The target is the chemotaxis protein CheX from Angelakisella massiliensis.

Target sequence: MSIHQEVHCVLDRSMQDITKRFAGIQLMKDDVGLSENVCTVHTVLEGEHRAALLLHADMALLVRLAQNVMKQETVTSQDIEDVATEYFNVLCGRVAAGFFQIAHIPSRFQTPRFRPGKFIPESKSSCRHILTYNSEKDGSMQLICVGLPPNEEKNSIMPC

Starting minibinder: SDERFREILLELAKQFPGDFSFALRKLAEEGNQRSFIRYASQNFSDAAIRMIIKMLKRDFGDDPEVQRLIKILERRVER

Backbone model:
Amino acid sequence: MSIHQEVHCVLDRSMQDITKRFAGIQLMKDDVGLSENVCTVHTVLEGEHRAALLLHADMALLVRLAQNVMKQETVTSQDIEDVATEYFNVLCGRVAAGFFQIAHIPSRFQTPRFRPGKFIPESKSSCRHILTYNSEKDGSMQLICVGLPPNEEKNSIMPC
Amino acid sequence: SDERFREILLELAKQFPGDFSFALRKLAEEGNQRSFIRYASQNFSDAAIRMIIKMLKRDFGDDPEVQRLIKILERRVER
């Protein structure tokens, strides 16, 4: 199995497992696109290899996540942001552990950020993983992992 | 009391996924509020702390010791 395929598998297993364990939502891999009302949670993986990790999610699915986690039908905008951010934080931890198993290089994520709309960092790397998921009733999510250049000294990019 | 606080942490642990639930159960074994506040301040995100505050208010909002804990946690996540 190639490094690219191993990274893809780590991302996919992490996404499926954490979404089910954290919020009780079963995802299906699907190419159905995102709606018009999307939010992003994102971070940067720091270490010997740098990468951006981003989750684009339909607002409807984030509302469902928040309802499930908080066990409330009514949730505030702050609840949605908080749940989405912590869900992503847990997902990132699983991803970092999986990447360590592949490459044996320690890495850490910056604090996640939540923003309305779609958000993709500028990157010159062709190394990219895009995984799109659907919850049958609640909308779609898209997980993106993109290699980033090092801060100054060289163009090291997350192995793909 | 420490016994009451332990019960509260164990109840919160039921609400969260694996590794986070496990951390809460371990903190419950230590059994005191000061250890929890120190650990949470060093290890939990603001989002996680706000979620905990919401659940404490919902499930234990009548308890004066919990009200005090909530105020401490709120100060941790304020601007």

Every structure and binding verdict here comes from computation rather than experiment.

## Variant 1: Met51→Glu

Of the starting design, which was the first reference, and the Met51→Glu variant, the better predicted binder was the reference. Met51, on binder helix 4, had rested against target Asp82, Val83 and Glu86, whereas the variant could not be placed reliably. Glutamate probably suffered from putting a negative charge beside two acidic residues while giving up nonpolar contact.

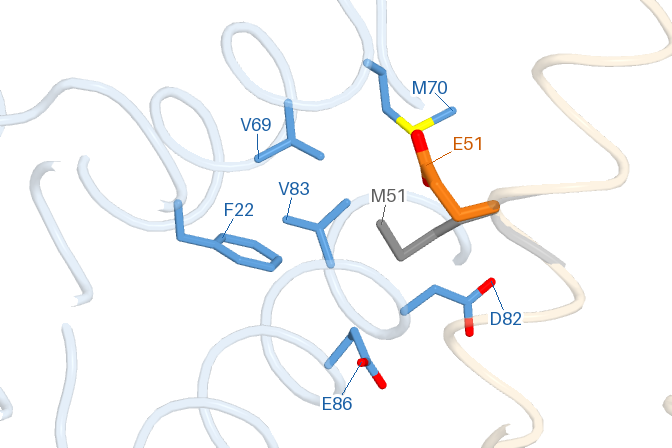
Met51→Glu laid onto the reference pose, with the old side chain gray, the new one orange and target residues, including Asp82, Val83 and Glu86, blue. Dashes in these pictures mark polar contacts in a single prediction; the text goes by what most predictions agree on, which may be fewer bonds.

## Variant 2: Pro64→Glu

With Pro64→Glu, predicted binding stayed about where it was. Position 64 lies on binder helix 5, and neither residue made steady contact with the target, which may explain the indifference. The mutation was not kept.

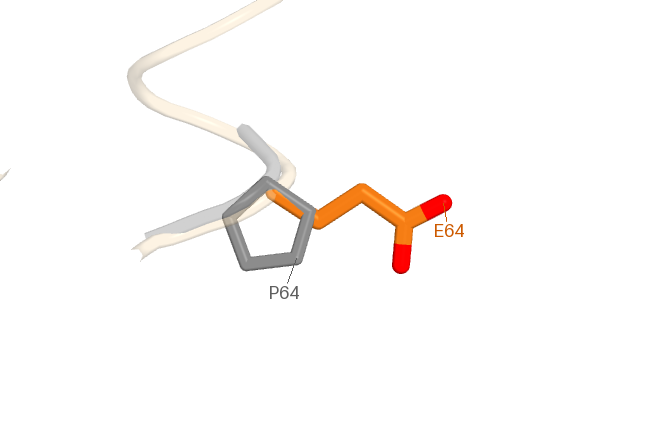
Pro64→Glu, with no target residue near enough to be drawn.

## Variant 3: Lys54→Leu

For Lys54→Leu, the computed verdict was an impaired binder. Lys54, on binder helix 4, had lain against target Met70 and formed a salt bridge with target Asp79. With leucine, no dependable binding arrangement emerged. Leucine offers nonpolar surface but cannot pair with a carboxylate, so the lost bridge was the likely cost.

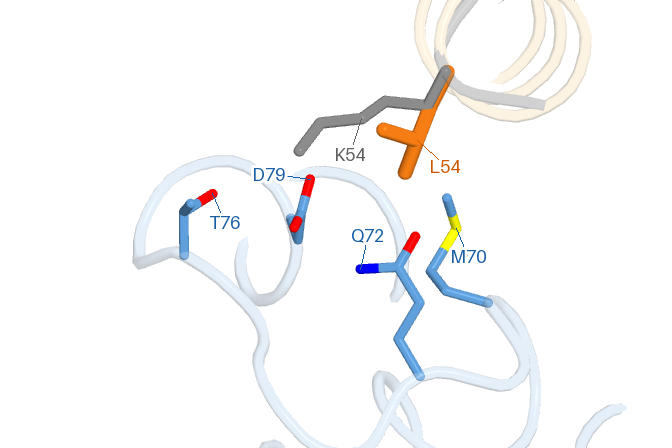
Lys54→Leu laid onto the reference pose, near target Met70 and Asp79.

## Variant 4: Arg50→His

The Arg50→His mutation was predicted to hurt binding. Arg50, also on binder helix 4, had pressed against target Asp82 and made a salt bridge to it, while the variant's position on the target was uncertain. Histidine is shorter and mostly uncharged, and presumably could not reproduce that pairing.

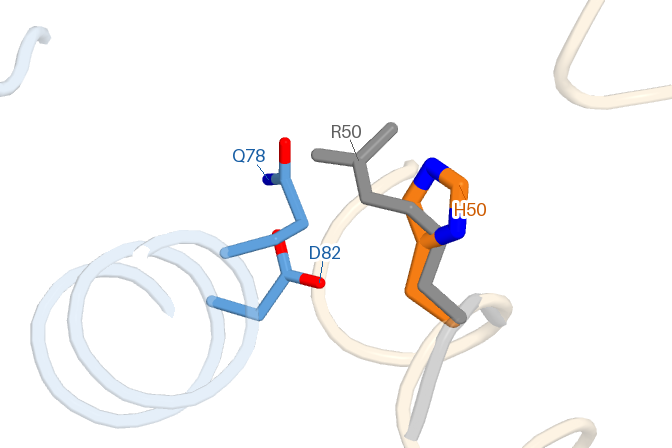
Arg50→His laid onto the reference pose, beside target Gln78 and Asp82.

## Variant 5: Ala47→Arg

Between the reference and Ala47→Arg, the prediction favored the reference. Ala47, on binder helix 4, had tucked against target Asp82 and Thr85. Arginine gave no well-defined complex despite the nearby acid, suggesting that this spot had too little room for a long side chain.

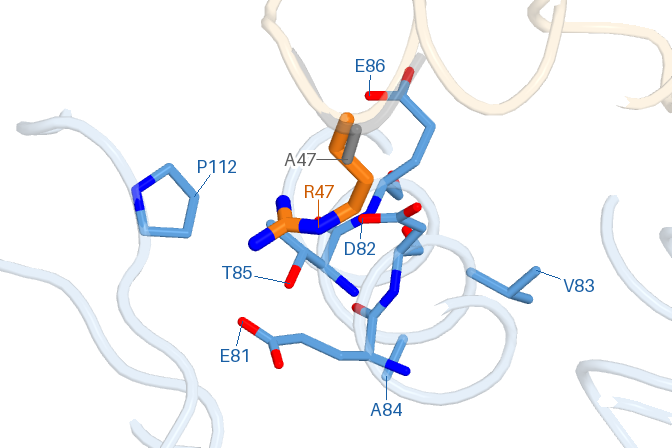
Ala47→Arg laid onto the reference pose, among target Glu81, Asp82, Thr85 and Glu86.

## Variant 6: Arg50→Leu

Modelled binding went down with Arg50→Leu. The reference had paired binder Arg50 with target Asp82, but the variant found no reliable fit. Leucine supplies neither charge nor side-chain hydrogen bonds, and nonpolar bulk was apparently no substitute beside this acid.

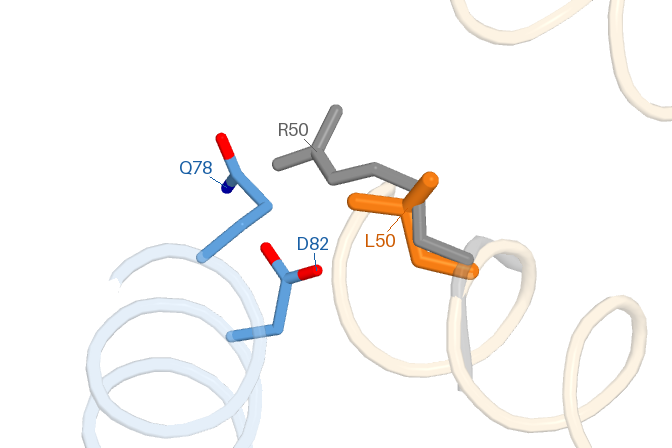
Arg50→Leu laid onto the reference pose, with target Gln78 and Asp82.

## Variant 7: Lys54→Pro

The verdict on Lys54→Pro was a weaker predicted binder. Binder Lys54 had engaged target Met70 and Asp79, and with proline the complex became uncertain. Proline cannot form the salt bridge and lacks the backbone hydrogen that a helix needs, so it may also have distorted binder helix 4.

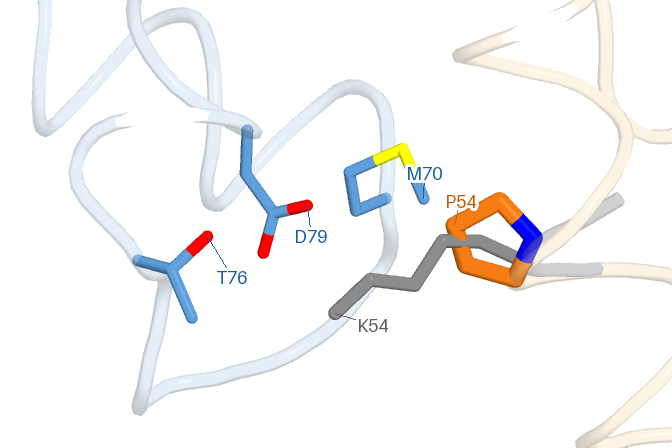
Lys54→Pro laid onto the reference pose, near target Met70, Thr76 and Asp79.

## Variant 8: Gln15→Ile/Phe44→Leu

The Gln15→Ile/Phe44→Leu pair was roughly neutral for predicted binding. Gln15, on binder helix 1, had leaned on target Lys71 and hydrogen-bonded to it, whereas isoleucine only grazed target Val69. Binder loop position 44 had no steady contact before or after. Binder Arg58 gained a hydrogen bond to target Gln72, possibly offsetting the loss. Neither mutation was retained.

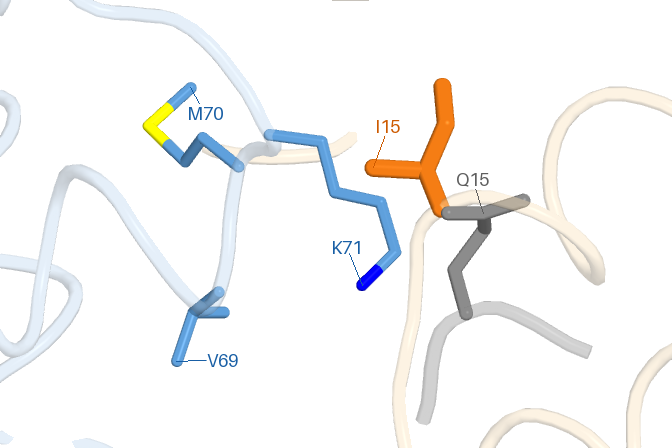
Gln15→Ile, with target Val69, Met70 and Lys71.

## Variant 9: Gln15→Lys/Ala47→Ile

Of the reference and Gln15→Lys/Ala47→Ile, the reference was expected to bind better. Binder Gln15 had hydrogen-bonded to target Lys71, and binder Ala47 had fitted against target Asp82 and Thr85. The variant had no trustworthy placement. Lysine might have repelled target Lys71, or branched isoleucine might have crowded the alanine's site, but the two effects were not separated.

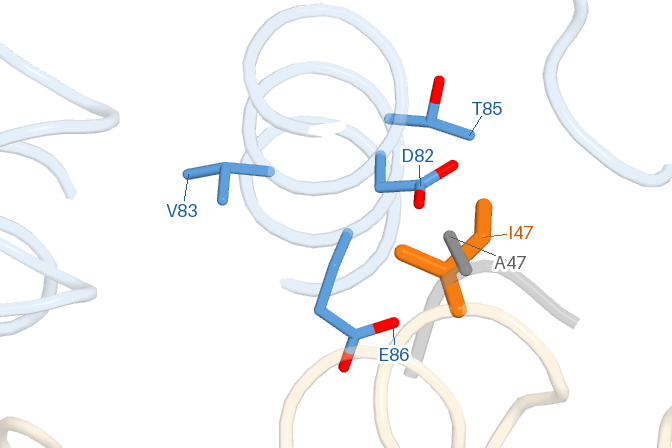
Ala47→Ile, with target Asp82, Val83, Thr85 and Glu86.

## Variant 10: Arg50→Gln

With Arg50→Gln, computed binding fell. No dependable arrangement replaced the one in which binder Arg50 had bridged to target Asp82. Glutamine can donate hydrogen bonds, but it is neutral and shorter than arginine, so polarity alone seemed insufficient.

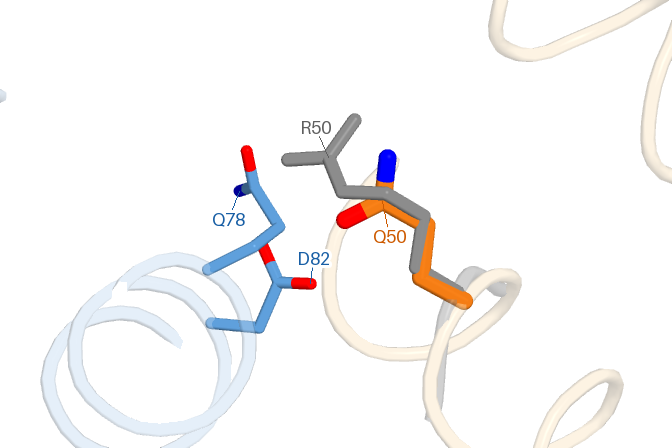
Arg50→Gln laid onto the reference pose, beside target Gln78 and Asp82.

## Variant 11: Ser45→Ala/Arg50→Pro

For Ser45→Ala/Arg50→Pro, the prediction was an impaired binder. Ser45, in a binder loop, had hydrogen-bonded to target Glu86, while binder Arg50 had paired with target Asp82. The variant lacked both interacting groups and could not be positioned with confidence. Proline may also have strained the helix, though neither mutation could be blamed individually.

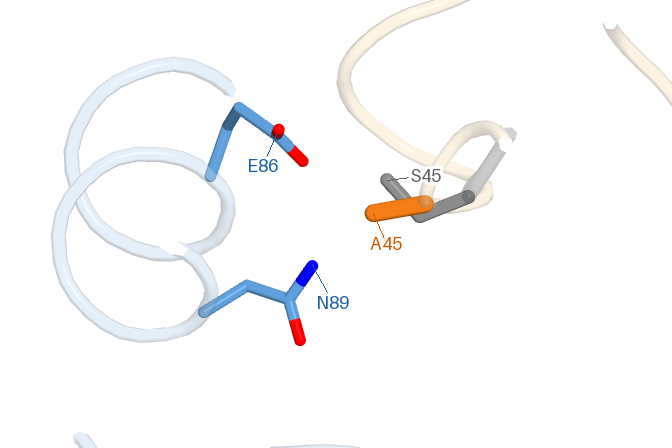
Ser45→Ala laid onto the reference pose, near target Glu86 and Asn89.

## Variant 12: Ala48→Tyr/Arg50→Trp

The Ala48→Tyr/Arg50→Trp pair hurt modelled binding. On binder helix 4, Ala48 had touched target Glu86 and Arg50 had bridged to target Asp82. With two large aromatic residues there, no clear binding mode emerged. Losing the arginine had been harmful by itself, so this result said little about the room at position 48.

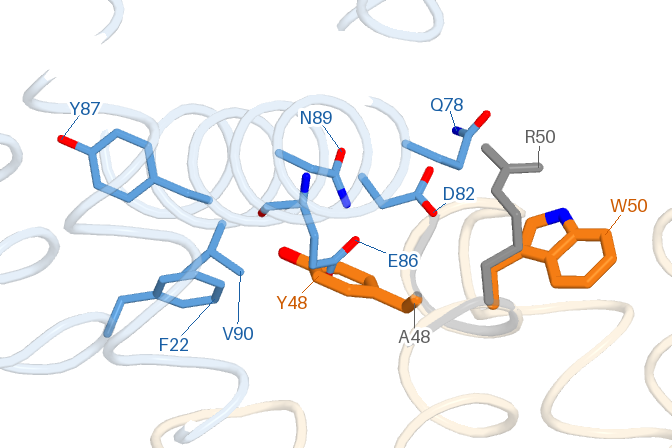
Ala48→Tyr/Arg50→Trp laid onto the reference pose, with target residues including Phe22, Asp82 and Glu86.

## Variant 13: Arg50→Lys

Between the reference and Arg50→Lys, the stronger predicted binder was the reference, still the starting design. Lysine preserved the positive charge that had faced target Asp82, yet the variant could not be placed reliably. This suggested that binder position 50 depended on arginine's reach or on its flat guanidinium group, which can offer a carboxylate two hydrogen bonds at once.

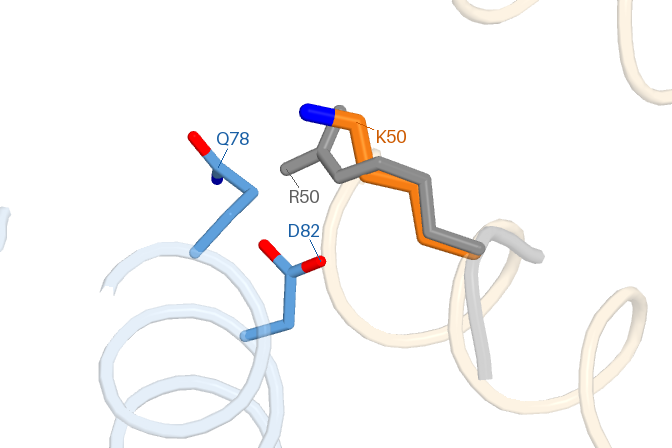
Arg50→Lys, with target Gln78 and Asp82.

## Variant 14: Ala48→Leu

Predicted binding went up with Ala48→Leu, and this variant became the reference. Like alanine, leucine on binder helix 4 lay against target Glu86, and binder Met51 now also reached target Met70. The larger side chain may have covered more of the glutamate's nonpolar stem or settled the helix more snugly.

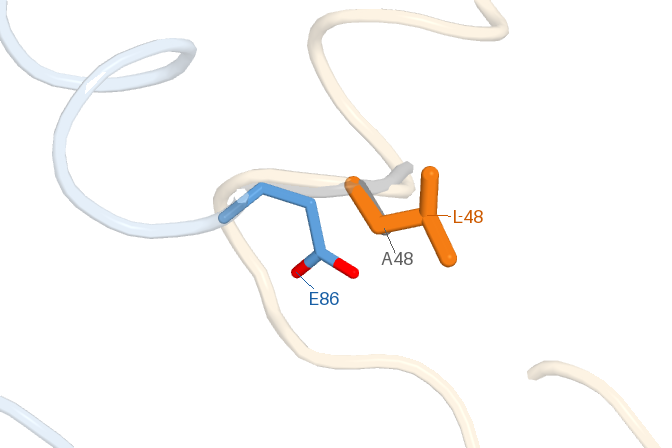
Ala48→Leu, beside target Glu86.

## Variant 15: Gln15→Leu/Phe20→Val

The computed verdict on Gln15→Leu/Phe20→Val was a roughly equivalent binder. Binder position 15 exchanged its contact with target Lys71 for a faint one with target Val69. On binder helix 2, Phe20 had made no steady contact, and valine only brushed target Glu86. Both mutations may have been minor, or their effects may have cancelled. The reference was unchanged.

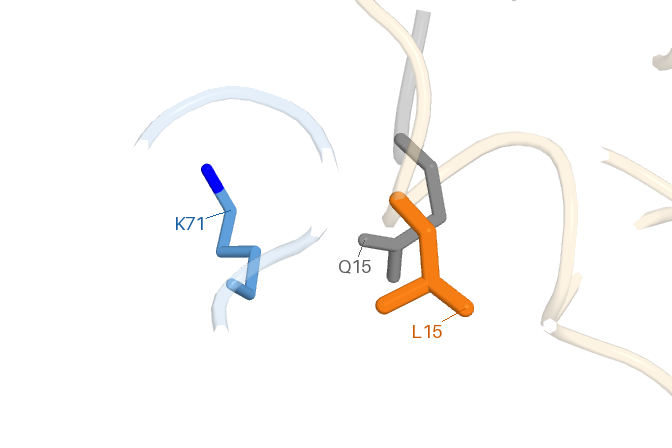
Gln15→Leu, near target Lys71.

## Variant 16: Arg50→Asp/Met51→Ala

The Arg50→Asp/Met51→Ala pair was predicted to hurt binding severely. Binder Arg50 had bridged to target Asp82, and binder Met51 had spanned target Met70, Asp82, Val83 and Glu86. The variant had no reliable placement. Charge repulsion from aspartate and a gap left by alanine probably both contributed, in unknown proportions.

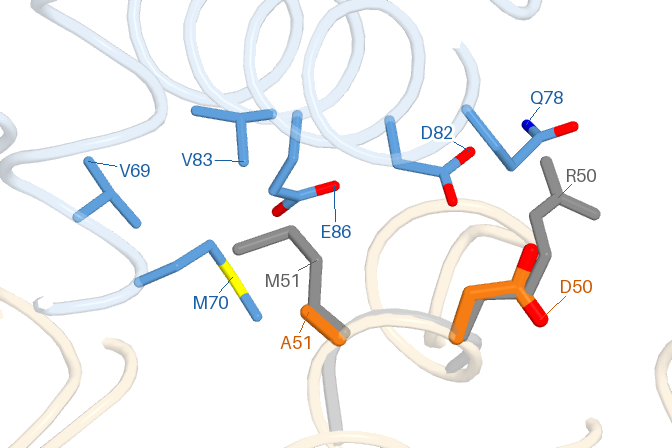
Arg50→Asp/Met51→Ala laid onto the reference pose, with target Met70, Asp82, Val83 and Glu86.

## Variant 17: Met51→Ile/Lys54→Arg

Of the reference and Met51→Ile/Lys54→Arg, the better predicted binder was the variant, so both mutations joined Leu48 in a new reference. Binder Ile51 kept contact with target Asp82 and Val83 but gave up Met70 and Glu86. Binder Arg54 also left target Met70, while retaining the salt bridge to target Asp79 and adding one to Asp82. The extra bridge may have outweighed the reduced packing, but neither mutation was tested alone.

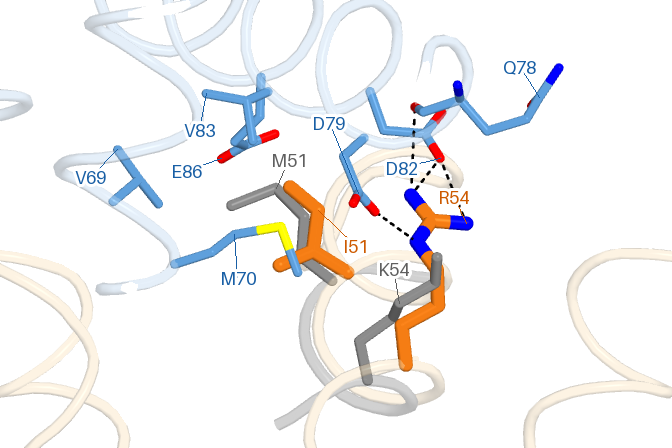
Met51→Ile/Lys54→Arg, with target residues including Met70, Asp79, Asp82 and Val83.

## Variant 18: Gln15→Leu

With Gln15→Leu alone, modelled binding rose, and the mutation was carried forward. Binder Gln15 had by now only skimmed target Val69, Met70 and Lys71, whereas leucine nestled against target Phe22 and Val69, a hydrophobic patch that probably suited it better.

Nearby contacts shifted too. Binder Glu11 gained a salt bridge to target Lys71, and binder Lys14 and Phe16 gained backbone hydrogen bonds to target Arg21. Binder Pro17 left target Phe22, and binder Asp19 lost its bridge to target Arg21. The same leucine had brought no gain in variant 15, perhaps because Phe20→Val accompanied it or because Ile51 and Arg54 were absent.

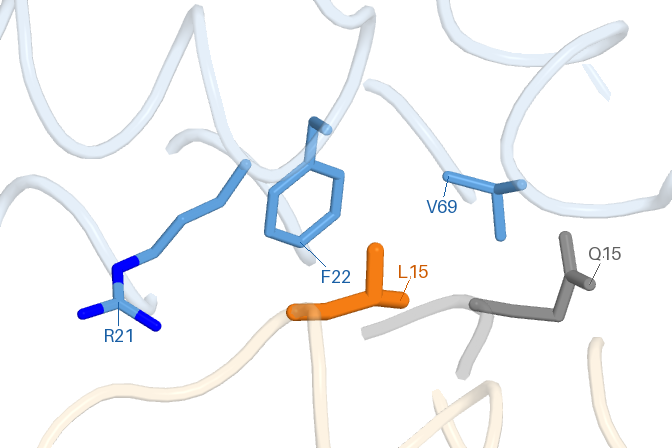
Gln15→Leu, with the old binder laid onto the new pose, near target Arg21, Phe22 and Val69.

## Variant 19: Pro17→Glu

For Pro17→Glu, the predicted verdict was an impaired binder, and the reference stood. Pro17, in a binder loop, had rested against target Ile18 and Arg21, while glutamate scarcely reached Arg21 despite its opposite charge. The binder also lost Glu11's bridge to target Lys71, Lys14's backbone bond to target Arg21 and Leu15's contact with target Phe22. Proline's rigidity may have held this whole segment in place.

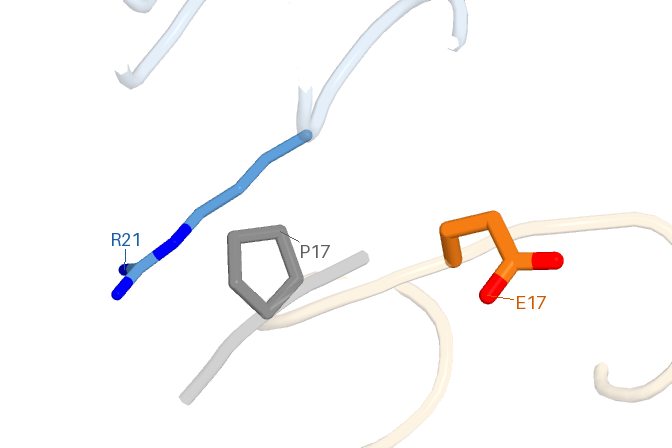
Pro17→Glu, with the old binder laid onto the new pose, beside target Arg21.

## The resulting design

The best design was variant 18, carrying Gln15→Leu/Ala48→Leu/Met51→Ile/Lys54→Arg. It was predicted to bind far better than the start, with a confidently modelled interface.

Final sequence: SDERFREILLELAKLFPGDFSFALRKLAEEGNQRSFIRYASQNFSDALIRIIIRMLKRDFGDDPEVQRLIKILERRVER

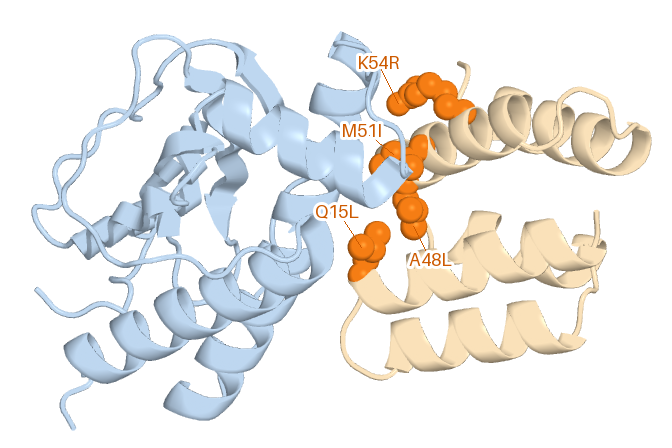
The whole final complex, with the target pale blue, the binder pale orange and side chains that differ from the start as orange spheres.

## What the predictions favored

Along the target's acidic helix, the predictions favored arginine at binder position 50, facing target Asp82. Even lysine fell short there. Binder position 54 appeared to need a positive side chain for target Asp79, and arginine, introduced together with Ile51, reached Asp82 as well. Around these charges, the preferred binder residues were nonpolar: a small alanine at 47, leucine at 48, and isoleucine or methionine at 51.

At the neighboring patch, the predictions favored binder Leu15 against target Phe22 and Val69, at least with the final helix 4, and binder Pro17 against target Ile18 and Arg21. Supporting contacts, none tested individually, ran from binder Glu11 to target Lys71, from the Lys14 and Phe16 backbones to target Arg21, and from Phe16 to target Val90. Binder Ser45 also engaged target Glu86, binder Met55 met target Met70, and binder Arg58 bonded to target Gln72 and the Met70 backbone.

The predictions argued against replacing binder Arg50, placing glutamate at 17 or 51, putting leucine or proline at 54, or introducing a side chain as large as arginine at 47.